Biochemist: The target is a histidine phosphatase family protein from Betaproteobacteria, possibly a single domain of it. The site is a mostly helical surface with adjoining loops.

The target sequence is: MELIFWRHADAEDAPPGGADAARALTGKGKKQARRMAAWLRKRLPEDARVLVSPAKRAQQTAWALTGRLETLTEVGTGAGPQAVLAAAGWPDGDGTVVVVGHQPTLGQAVALALTGKPGDWSMKKGAIWWLESRERGGAAVRVVVSPDLLK

The starting design, a 94-residue minibinder, is: DEEEEEKKLAKSIKKKIKKIKKEQKKFEKNEEDYDDDIKIVLKFKFKFVKEAEKMLNKGKLDEKELAMINLRLDIILDMLKDLLEEAEEEEEED

Computed backbone of the complex, before any changes:
């Protein structure tokens, strides 16, 4: 199977007393999400599943790509890396899955998928890691790309 | 109370749907002015508005479902606002 980890794009800070889940993308973040979404749309199969955090910033990011979103708390702000991989069906699931979520969880999930241990791997805002599981076990990195490298 | 909050939210959703439908008509008249990616995304979002209206008319949505619809309608309205502002800025530069 293929699994794409997609960190939400640049988001505003919560105002004093404001809820974290209500944080919206910045103008920069909207452009980042649109650019990455256009790149993905040319390369994803039509039947790709998109699993997205309930947070507004993740919803905004994912909805630049497709209208067919599955909202899961398992990929939300409080999620662990094991829960992210389980929700995606990694490594034994079928097809292509995109997970739109947050740091530090996504970097930990990438590390867990590639090395068997969670680590605090960094991801830029709006960036992806595209992994492929192998039939004999293990995983390959197909690409790591951030919005600033796309035009 | 919970019931009153749901009524307020449902009323707000109905107003947002009306506003988006008006903007959809403007978009459809000027469709050729937009990038292909923008057109694809707007089609998905307008389809969601139609489905949301159907769900609202059935009248059996709980608070969680209404909140998700409201969030997504806000995302659509924000996108339409951004597109309008970009068009106005281009006219001022000319």
């Amino acid at each position: 199977m293929e699994l794409i980890f997609w960190r939400h794009a640049d988001a505003e800070d919560a105002p004093p007393g404001g809820a974290d889940a209500a944080r919206a993308l910045t103008g920069k973040g909207k452009k980042q999400a649109r650019r990455m979404a256009a790149w993905l749309r040319k390369r994803l199969p039509e039947d790709a599943r998109v699993l997205v955090s309930p947070a507004k910033r993740a919803q905004q990011t994912a909805w630049a790509l497709t209208g067919r979103l599955e909202t899961l708390t398992e990929v939300g702000t409080g999620a662990g890396p094991q829960a992210v991989l389980a929700a995606a069906g990694w490594p034994d699931g079928d097809g292509t899955v995109v997970v739109v979520g947050h740091q530090p969880t996504l970097g930990q999930a990438v590390a867990l998928a590639l090395t068997g241990k969670p680590g605090d791997w960094s991801m830029k805002k709006g960036a992806i890691w595209w992994l492929e599981s192998r039939e004999r076990g293990g995983a390959a990195v197909r690409v790591v790309v951030s919005p600033d490298l796309l035009k | 109370d919970e019931e009153e909050e749901e009524k307020k939210l449902a009323k707000s959703i109905k107003k947002k749907i009306k506003k988006i439908k008006k903007e959809q008509k403007k978009f459809e008249k000027n469709e050729e002015d937009y990038d292909d990616d923008i057109k694809i995304v707007l089609k998905f979002k307008f389809k969601f508005v139609k489905e949301a209206e159907k769900m609202l008319n059935k009248g059996k949505l709980d608070e969680k479902e209404l909140a998700m619809i409201n969030l997504r309608l806000d995302i659509i309205l924000d996108m339409l606002k951004d597109l309008l502002e970009e068009a106005e800025e281009e006219e001022e530069e000319d």

How do they meet?

Structural biologist: Every structure and outcome here comes from computation, and none from measurement. The binder uses its second and third helices. Its Lys45, Phe48, Arg72, Ile75 and Ile76 gather around the target's Trp63, while its Phe44 lies against target residues 65 to 67. Binder Asp37 forms a salt bridge with target Arg41, as binder Asp78 and Asp82 do with target Lys30.

Biochemist: With that design as the current lead, what does the first step, I76V, do?

Structural biologist: Predicted binding is weaker, so the mutation is dropped. On the binder's third helix, valine still touches target Trp63 as isoleucine does, and binder Lys45 gains a hydrogen bond to the Trp63 backbone. Valine is a carbon smaller and may fill the space beside the ring less well.

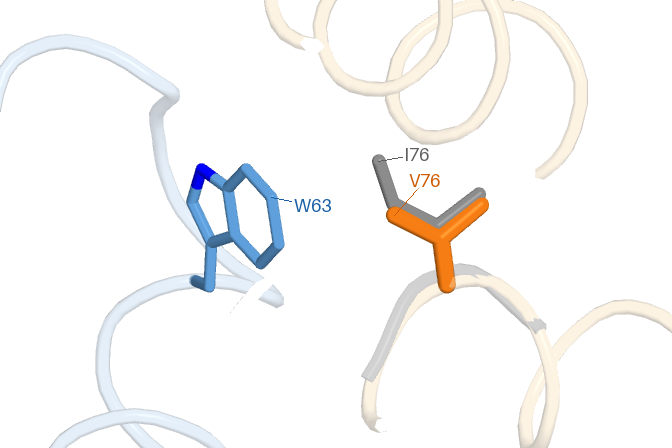
I76V beside target Trp63, with the old side chain gray, the new one orange and the target blue. Here and below, any dashes link polar atoms that lie close in one sampled model; only those that persist from model to model count as bonds in the text.

Biochemist: What about I38F, on the second helix?

Structural biologist: It scores far below the current lead. Binder Ile38 rests against target Arg34, but with phenylalanine the binder has no reliable placement. The rigid ring may be too bulky here, though there are no new contacts to check that against.

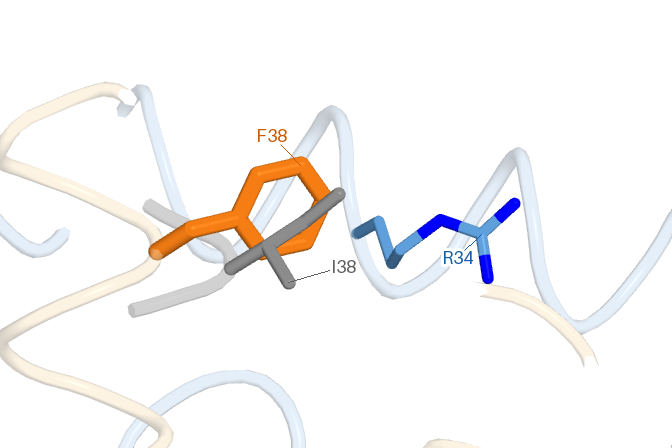
I38F with target Arg34.

Biochemist: And F48Y+R72L together?

Structural biologist: The predicted effect is strongly negative. In the current lead, binder Phe48 and Arg72 both lean on target Trp63, and Arg72 hydrogen-bonds to target Gln59. Leucine's side chain cannot make that bond, and tyrosine adds a hydroxyl to a packing position. The modelled complex is too uncertain to say more, and either mutation could be responsible.

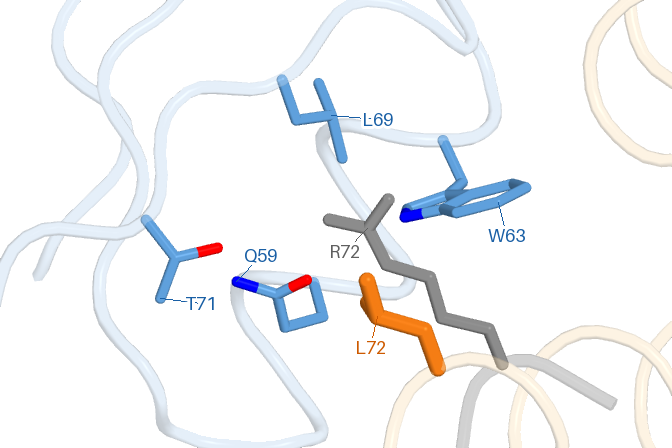
R72L with target Gln59, Trp63, Leu69 and Thr71.

Biochemist: How does F44Q fare?

Structural biologist: Computed binding goes down sharply. On the second helix, binder Phe44 covers target Leu65, Thr66 and Gly67, where a helix runs into a loop. With glutamine, no dependable arrangement emerges. Presumably the neutral amide gives up the ring's packing and offers too little in return.

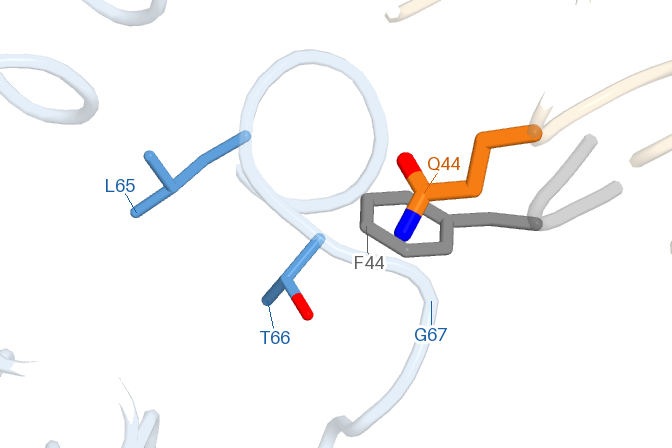
F44Q with target Leu65, Thr66 and Gly67.

Biochemist: What happens with R72Q?

Structural biologist: Predicted binding is about the same, and the current lead stays. Glutamine preserves both the hydrogen bond to target Gln59 and the contact with Trp63. Elsewhere, gains and losses may cancel. Binder Lys45 bonds to the Trp63 backbone and binder Met68 reaches target Pro54, while binder Ile40 leaves target Arg41 and binder Phe44 leaves target Thr66 and Gly67.

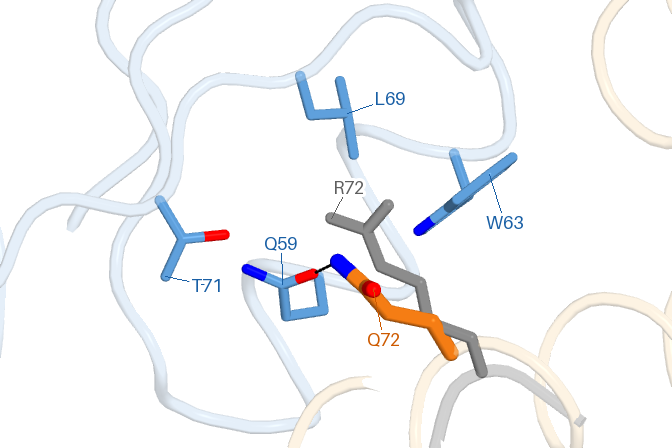
R72Q with target Gln59, Trp63, Leu69 and Thr71.

Biochemist: What is the effect of I75H+D82Y, both on the third helix?

Structural biologist: The modelled interface deteriorates severely. In the current lead, binder Ile75 sits against target Gln59, Gln60 and Trp63, and binder Asp82 forms a salt bridge with target Lys30. The mutated binder cannot be positioned with any certainty. A polar histidine ring may fit poorly beside Trp63, and tyrosine lacks the charge to pair with Lys30, so either or both could contribute.

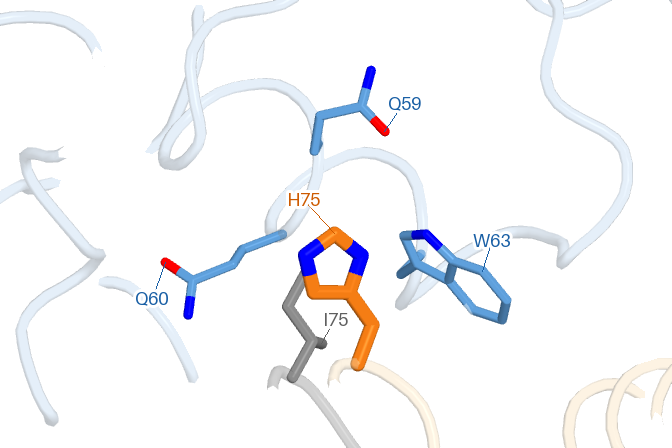
I75H with target Gln59, Gln60 and Trp63.

Biochemist: What does the charge reversal E32K do?

Structural biologist: It scores level with the current lead and is not kept. Position 32 is on the binder's first helix, where neither glutamate nor lysine makes lasting contact with the target.

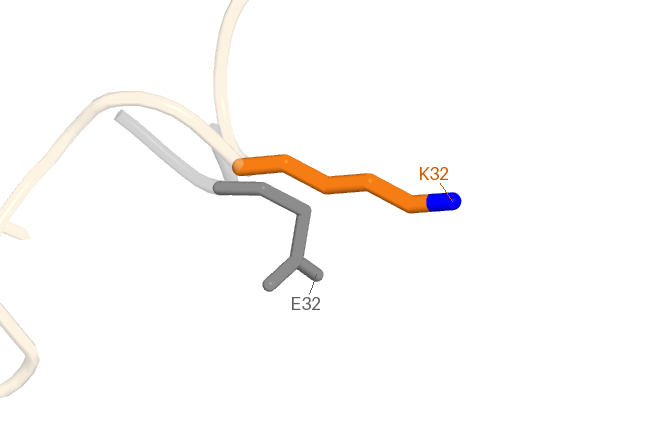
E32K, with no target residue near enough to draw.

Biochemist: And K45A?

Structural biologist: The modelled interface improves, making this the current lead. Lys45, on the binder's second helix, lies against target Trp63, which alanine only grazes. Meanwhile binder Phe44 gains contact with target Arg68, and binder Met68 with target Thr71. Removing a long side chain may let its neighbors settle against the target.

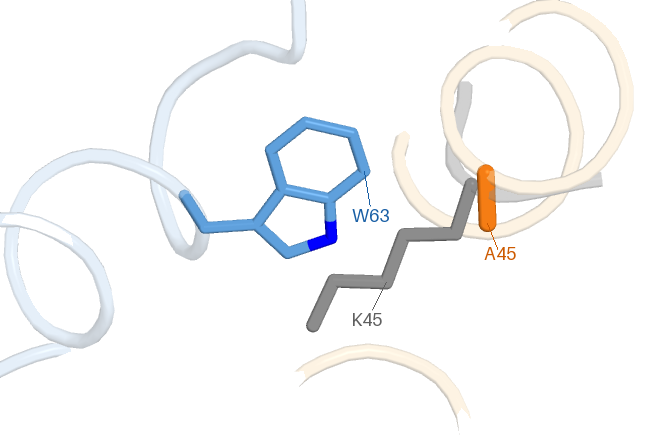
K45A with target Trp63.

Biochemist: What does R72Q do now that Ala45 is in place?

Structural biologist: Predicted binding is stronger, and the mutation is carried forward. Here binder Arg72 hydrogen-bonds to target Gln59 and Thr71, whereas glutamine bonds to Gln59 and Trp63. Binder Met79 also comes against Trp63, although binder Met68 loses Thr71. The same mutation is neutral alongside Lys45, so its value depends on the rest of the interface, perhaps because shortening both side chains allows a closer fit around the tryptophan.

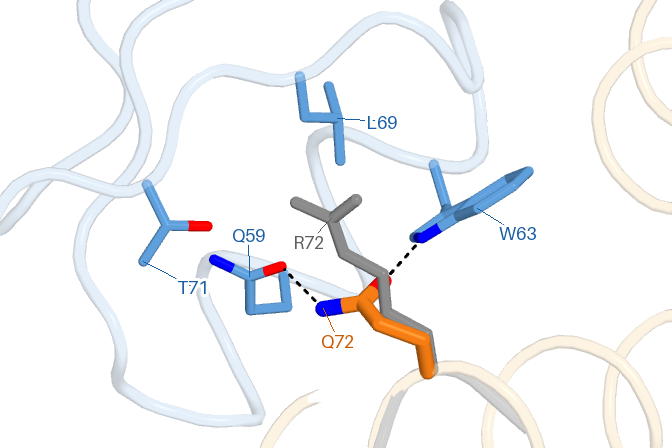
R72Q among target Gln59, Trp63, Leu69 and Thr71.

Biochemist: How about F44E?

Structural biologist: Computed binding goes up, and Glu44 joins the current lead. The phenylalanine lies against target Thr66, Gly67 and Arg68. Glutamate still touches Thr66, hydrogen-bonds to it and to the Gly67 backbone, and forms a salt bridge with Arg68. A carboxylate plausibly suits this loop's donors and positive charge. Glutamine carries no charge, but F44Q belongs to a different background, so the comparison is imperfect.

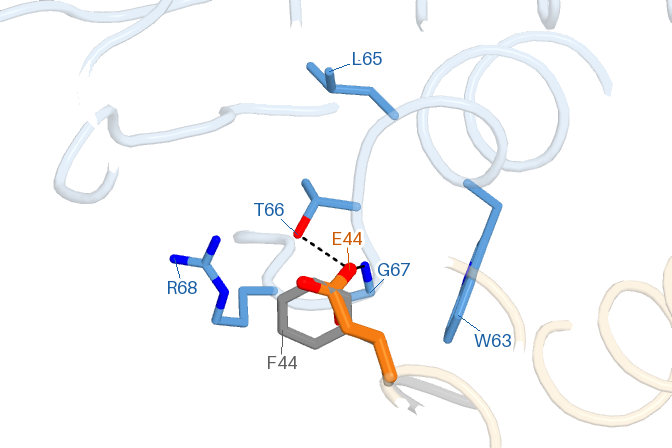
F44E with target Trp63, Leu65, Thr66, Gly67 and Arg68.

Biochemist: What comes of A45R+I76V?

Structural biologist: The modelled interface deteriorates badly. Binder Ala45 now rests on target Trp63. Arginine extends that contact to Thr66 and Gly67 and hydrogen-bonds to the backbone of Trp63 and Thr66. Binder Val76 still meets Trp63, but binder Met79 no longer does. The added contacts do not explain the drop, and since I76V is unfavorable alone in the starting design, arginine cannot simply take the blame.

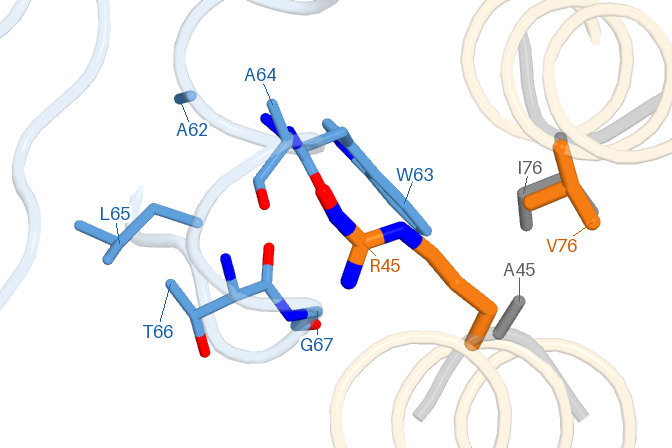
A45R+I76V with target residues Ala62 through Gly67.

Biochemist: And F48M+M79Y?

Structural biologist: Predicted binding is much weaker. Methionine at binder position 48 keeps contact with target Trp63, but tyrosine at 79, on the third helix, leaves Trp63 for target Arg34. Binder Asp37 also loses its salt bridge to Arg41, Glu44 its packing against Thr66, and Gln72 its bond to Gln59. Disturbing the cluster around the tryptophan may shift both helices, though neither mutation is tested alone.

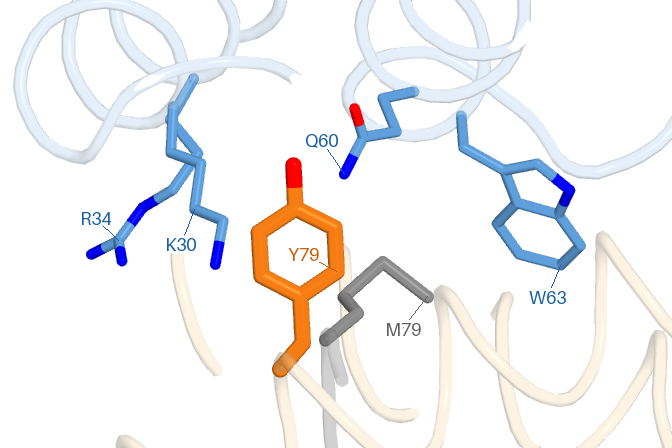
M79Y with target Lys30, Arg34, Gln60 and Trp63.

Biochemist: Where does A45E+M68S land?

Structural biologist: It scores far below the current lead. Glutamate at 45 touches target Trp63, as alanine does. On the third helix, binder Met68 lies against target Pro54 and Thr71 in the current lead, while serine holds no consistent contact. Binder Glu44 also loses packing with target Thr66, and binder Leu71 with target Lys56. The cost could come from lost methionine packing, a charge beside the tryptophan, or both.

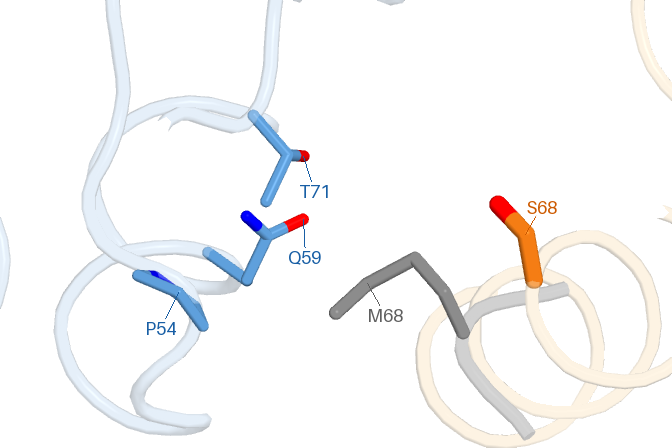
M68S with target Pro54, Gln59 and Thr71.

Biochemist: What about D94N?

Structural biologist: The predicted effect is neutral, so the current lead stands. This is the binder's C-terminal residue, in a loop, and neither side chain engages the target persistently.

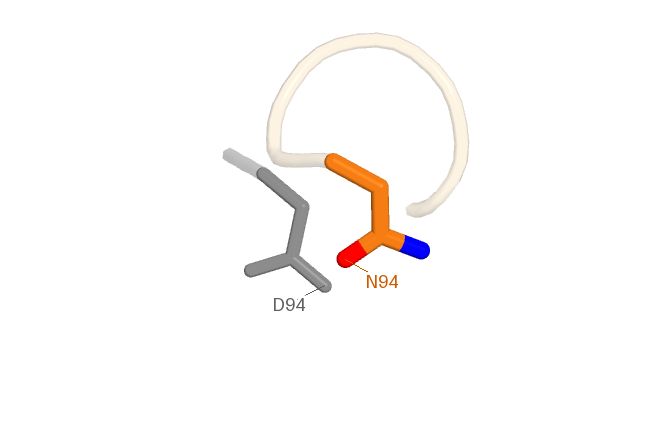
D94N, with no target residue close enough to show.

Biochemist: How does the step D82R+L83F turn out?

Structural biologist: Computed binding hardly moves, and the pair is not adopted. On the third helix, binder Asp82 bridges to target Lys30, whereas arginine touches that lysine and brings like charges together. Binder residue 83 only brushes target Arg34 either way. Binder Asp37 trades target Arg41 for Arg34, which also gains a salt bridge from binder Asp35 and contact from binder Ile38. Those gains may offset the repulsion.

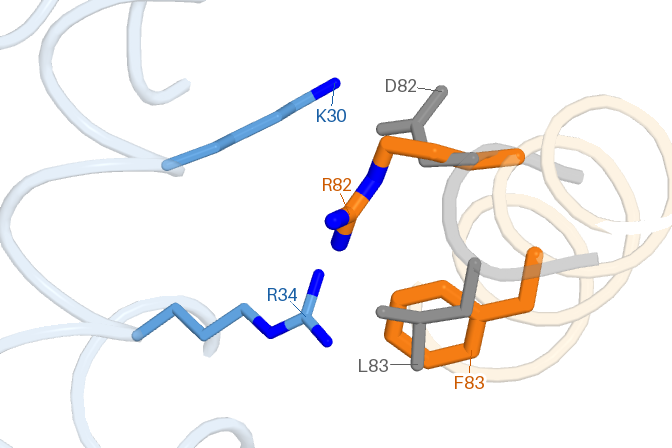
D82R+L83F with target Lys30 and Arg34.

Biochemist: And E44D+M79K?

Structural biologist: The predicted effect is large and negative. The shorter aspartate keeps the hydrogen bonds to target Thr66 and Gly67 but lacks the salt bridge to Arg68. Lysine at 79 gives up methionine's contact with target Trp63. Binder Met68 picks up target Gln59, while binder Asp37 loses its bridge to Arg41. Both reach at 44 and nonpolar packing at 79 may matter, but this step cannot separate them.

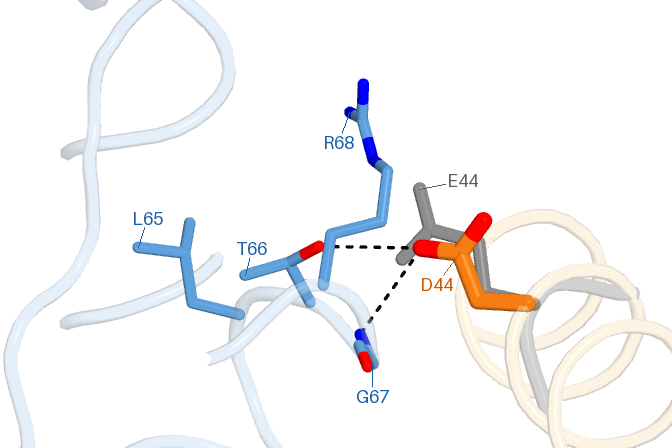
E44D with target Leu65, Thr66, Gly67 and Arg68.

Biochemist: What does I38D+E92A do?

Structural biologist: It scores above the current lead and replaces it. By this stage binder Ile38 has no stable contact with the target, and aspartate there forms a salt bridge with target Arg34. Position 92, on the third helix, has no regular partner before or after. The new charge pair is the likelier cause, though the mutations are only seen together.

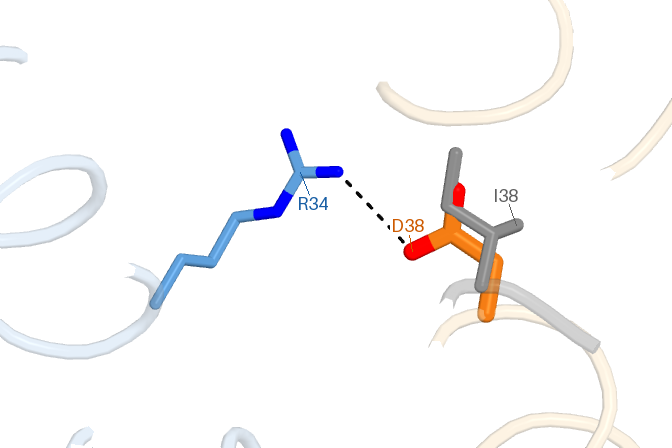
I38D with target Arg34.

Biochemist: And N30L?

Structural biologist: Predicted binding is essentially unchanged, so the mutation is left out. Neither asparagine nor leucine at this position on the binder's first helix keeps contact with the target. Binder Asp37 gains a contact with target Ala38, to no evident benefit.

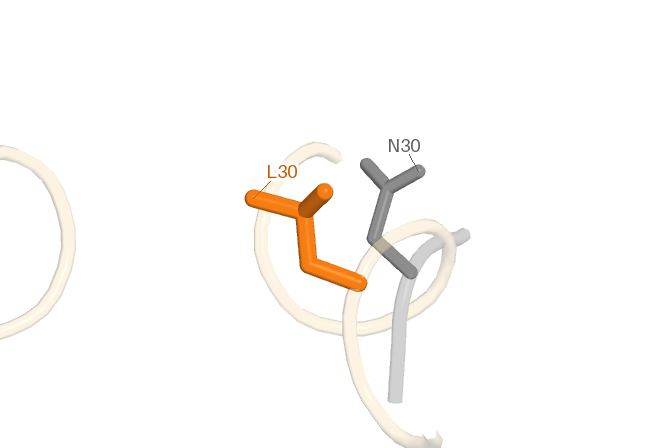
N30L, with no target residue within drawing range.

Biochemist: Which design is best overall?

Structural biologist: The one carrying I38D+F44E+K45A+R72Q+E92A. It scores far above the starting design, and its interface is predicted with confidence.

Its sequence is: DEEEEEKKLAKSIKKKIKKIKKEQKKFEKNEEDYDDDDKIVLKEAFKFVKEAEKMLNKGKLDEKELAMINLQLDIILDMLKDLLEEAEEEEAED

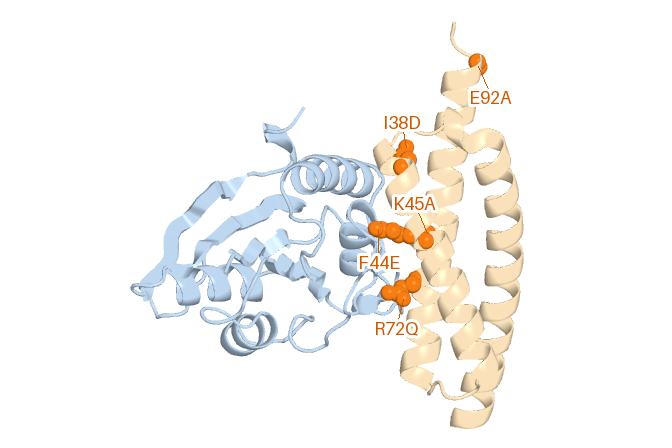
The final complex, with the target pale blue, the binder pale orange and the side chains that differ from the start as orange spheres.

Biochemist: So what does this target want from a binder?

Structural biologist: The predictions favor a nonpolar cluster around target Trp63, built from binder Ala45, Phe48, Ile75, Ile76 and Met79. Position 45 does best small, and with alanine there, glutamine at 72 is the preferred hydrogen-bond partner for target Gln59. Binder Met68 extends the packing to target Pro54 and Thr71, and binder Leu71 to target Lys56.

Around that core, they favor acidic side chains that reach the target's basic ones: binder Glu44 to Arg68 and its loop, Asp37 to Arg41, Asp38 and Glu86 to Arg34, and Asp78 and Asp82 to Lys30, although Asp82 appears replaceable.

They disfavor phenylalanine at 38, glutamine at 44 and valine at 76, at least in the starting design. On the less certain evidence of paired mutations, they also argue against long charged residues at 45, shorter ones at 44 or 68, and polar replacements in the cluster around Trp63.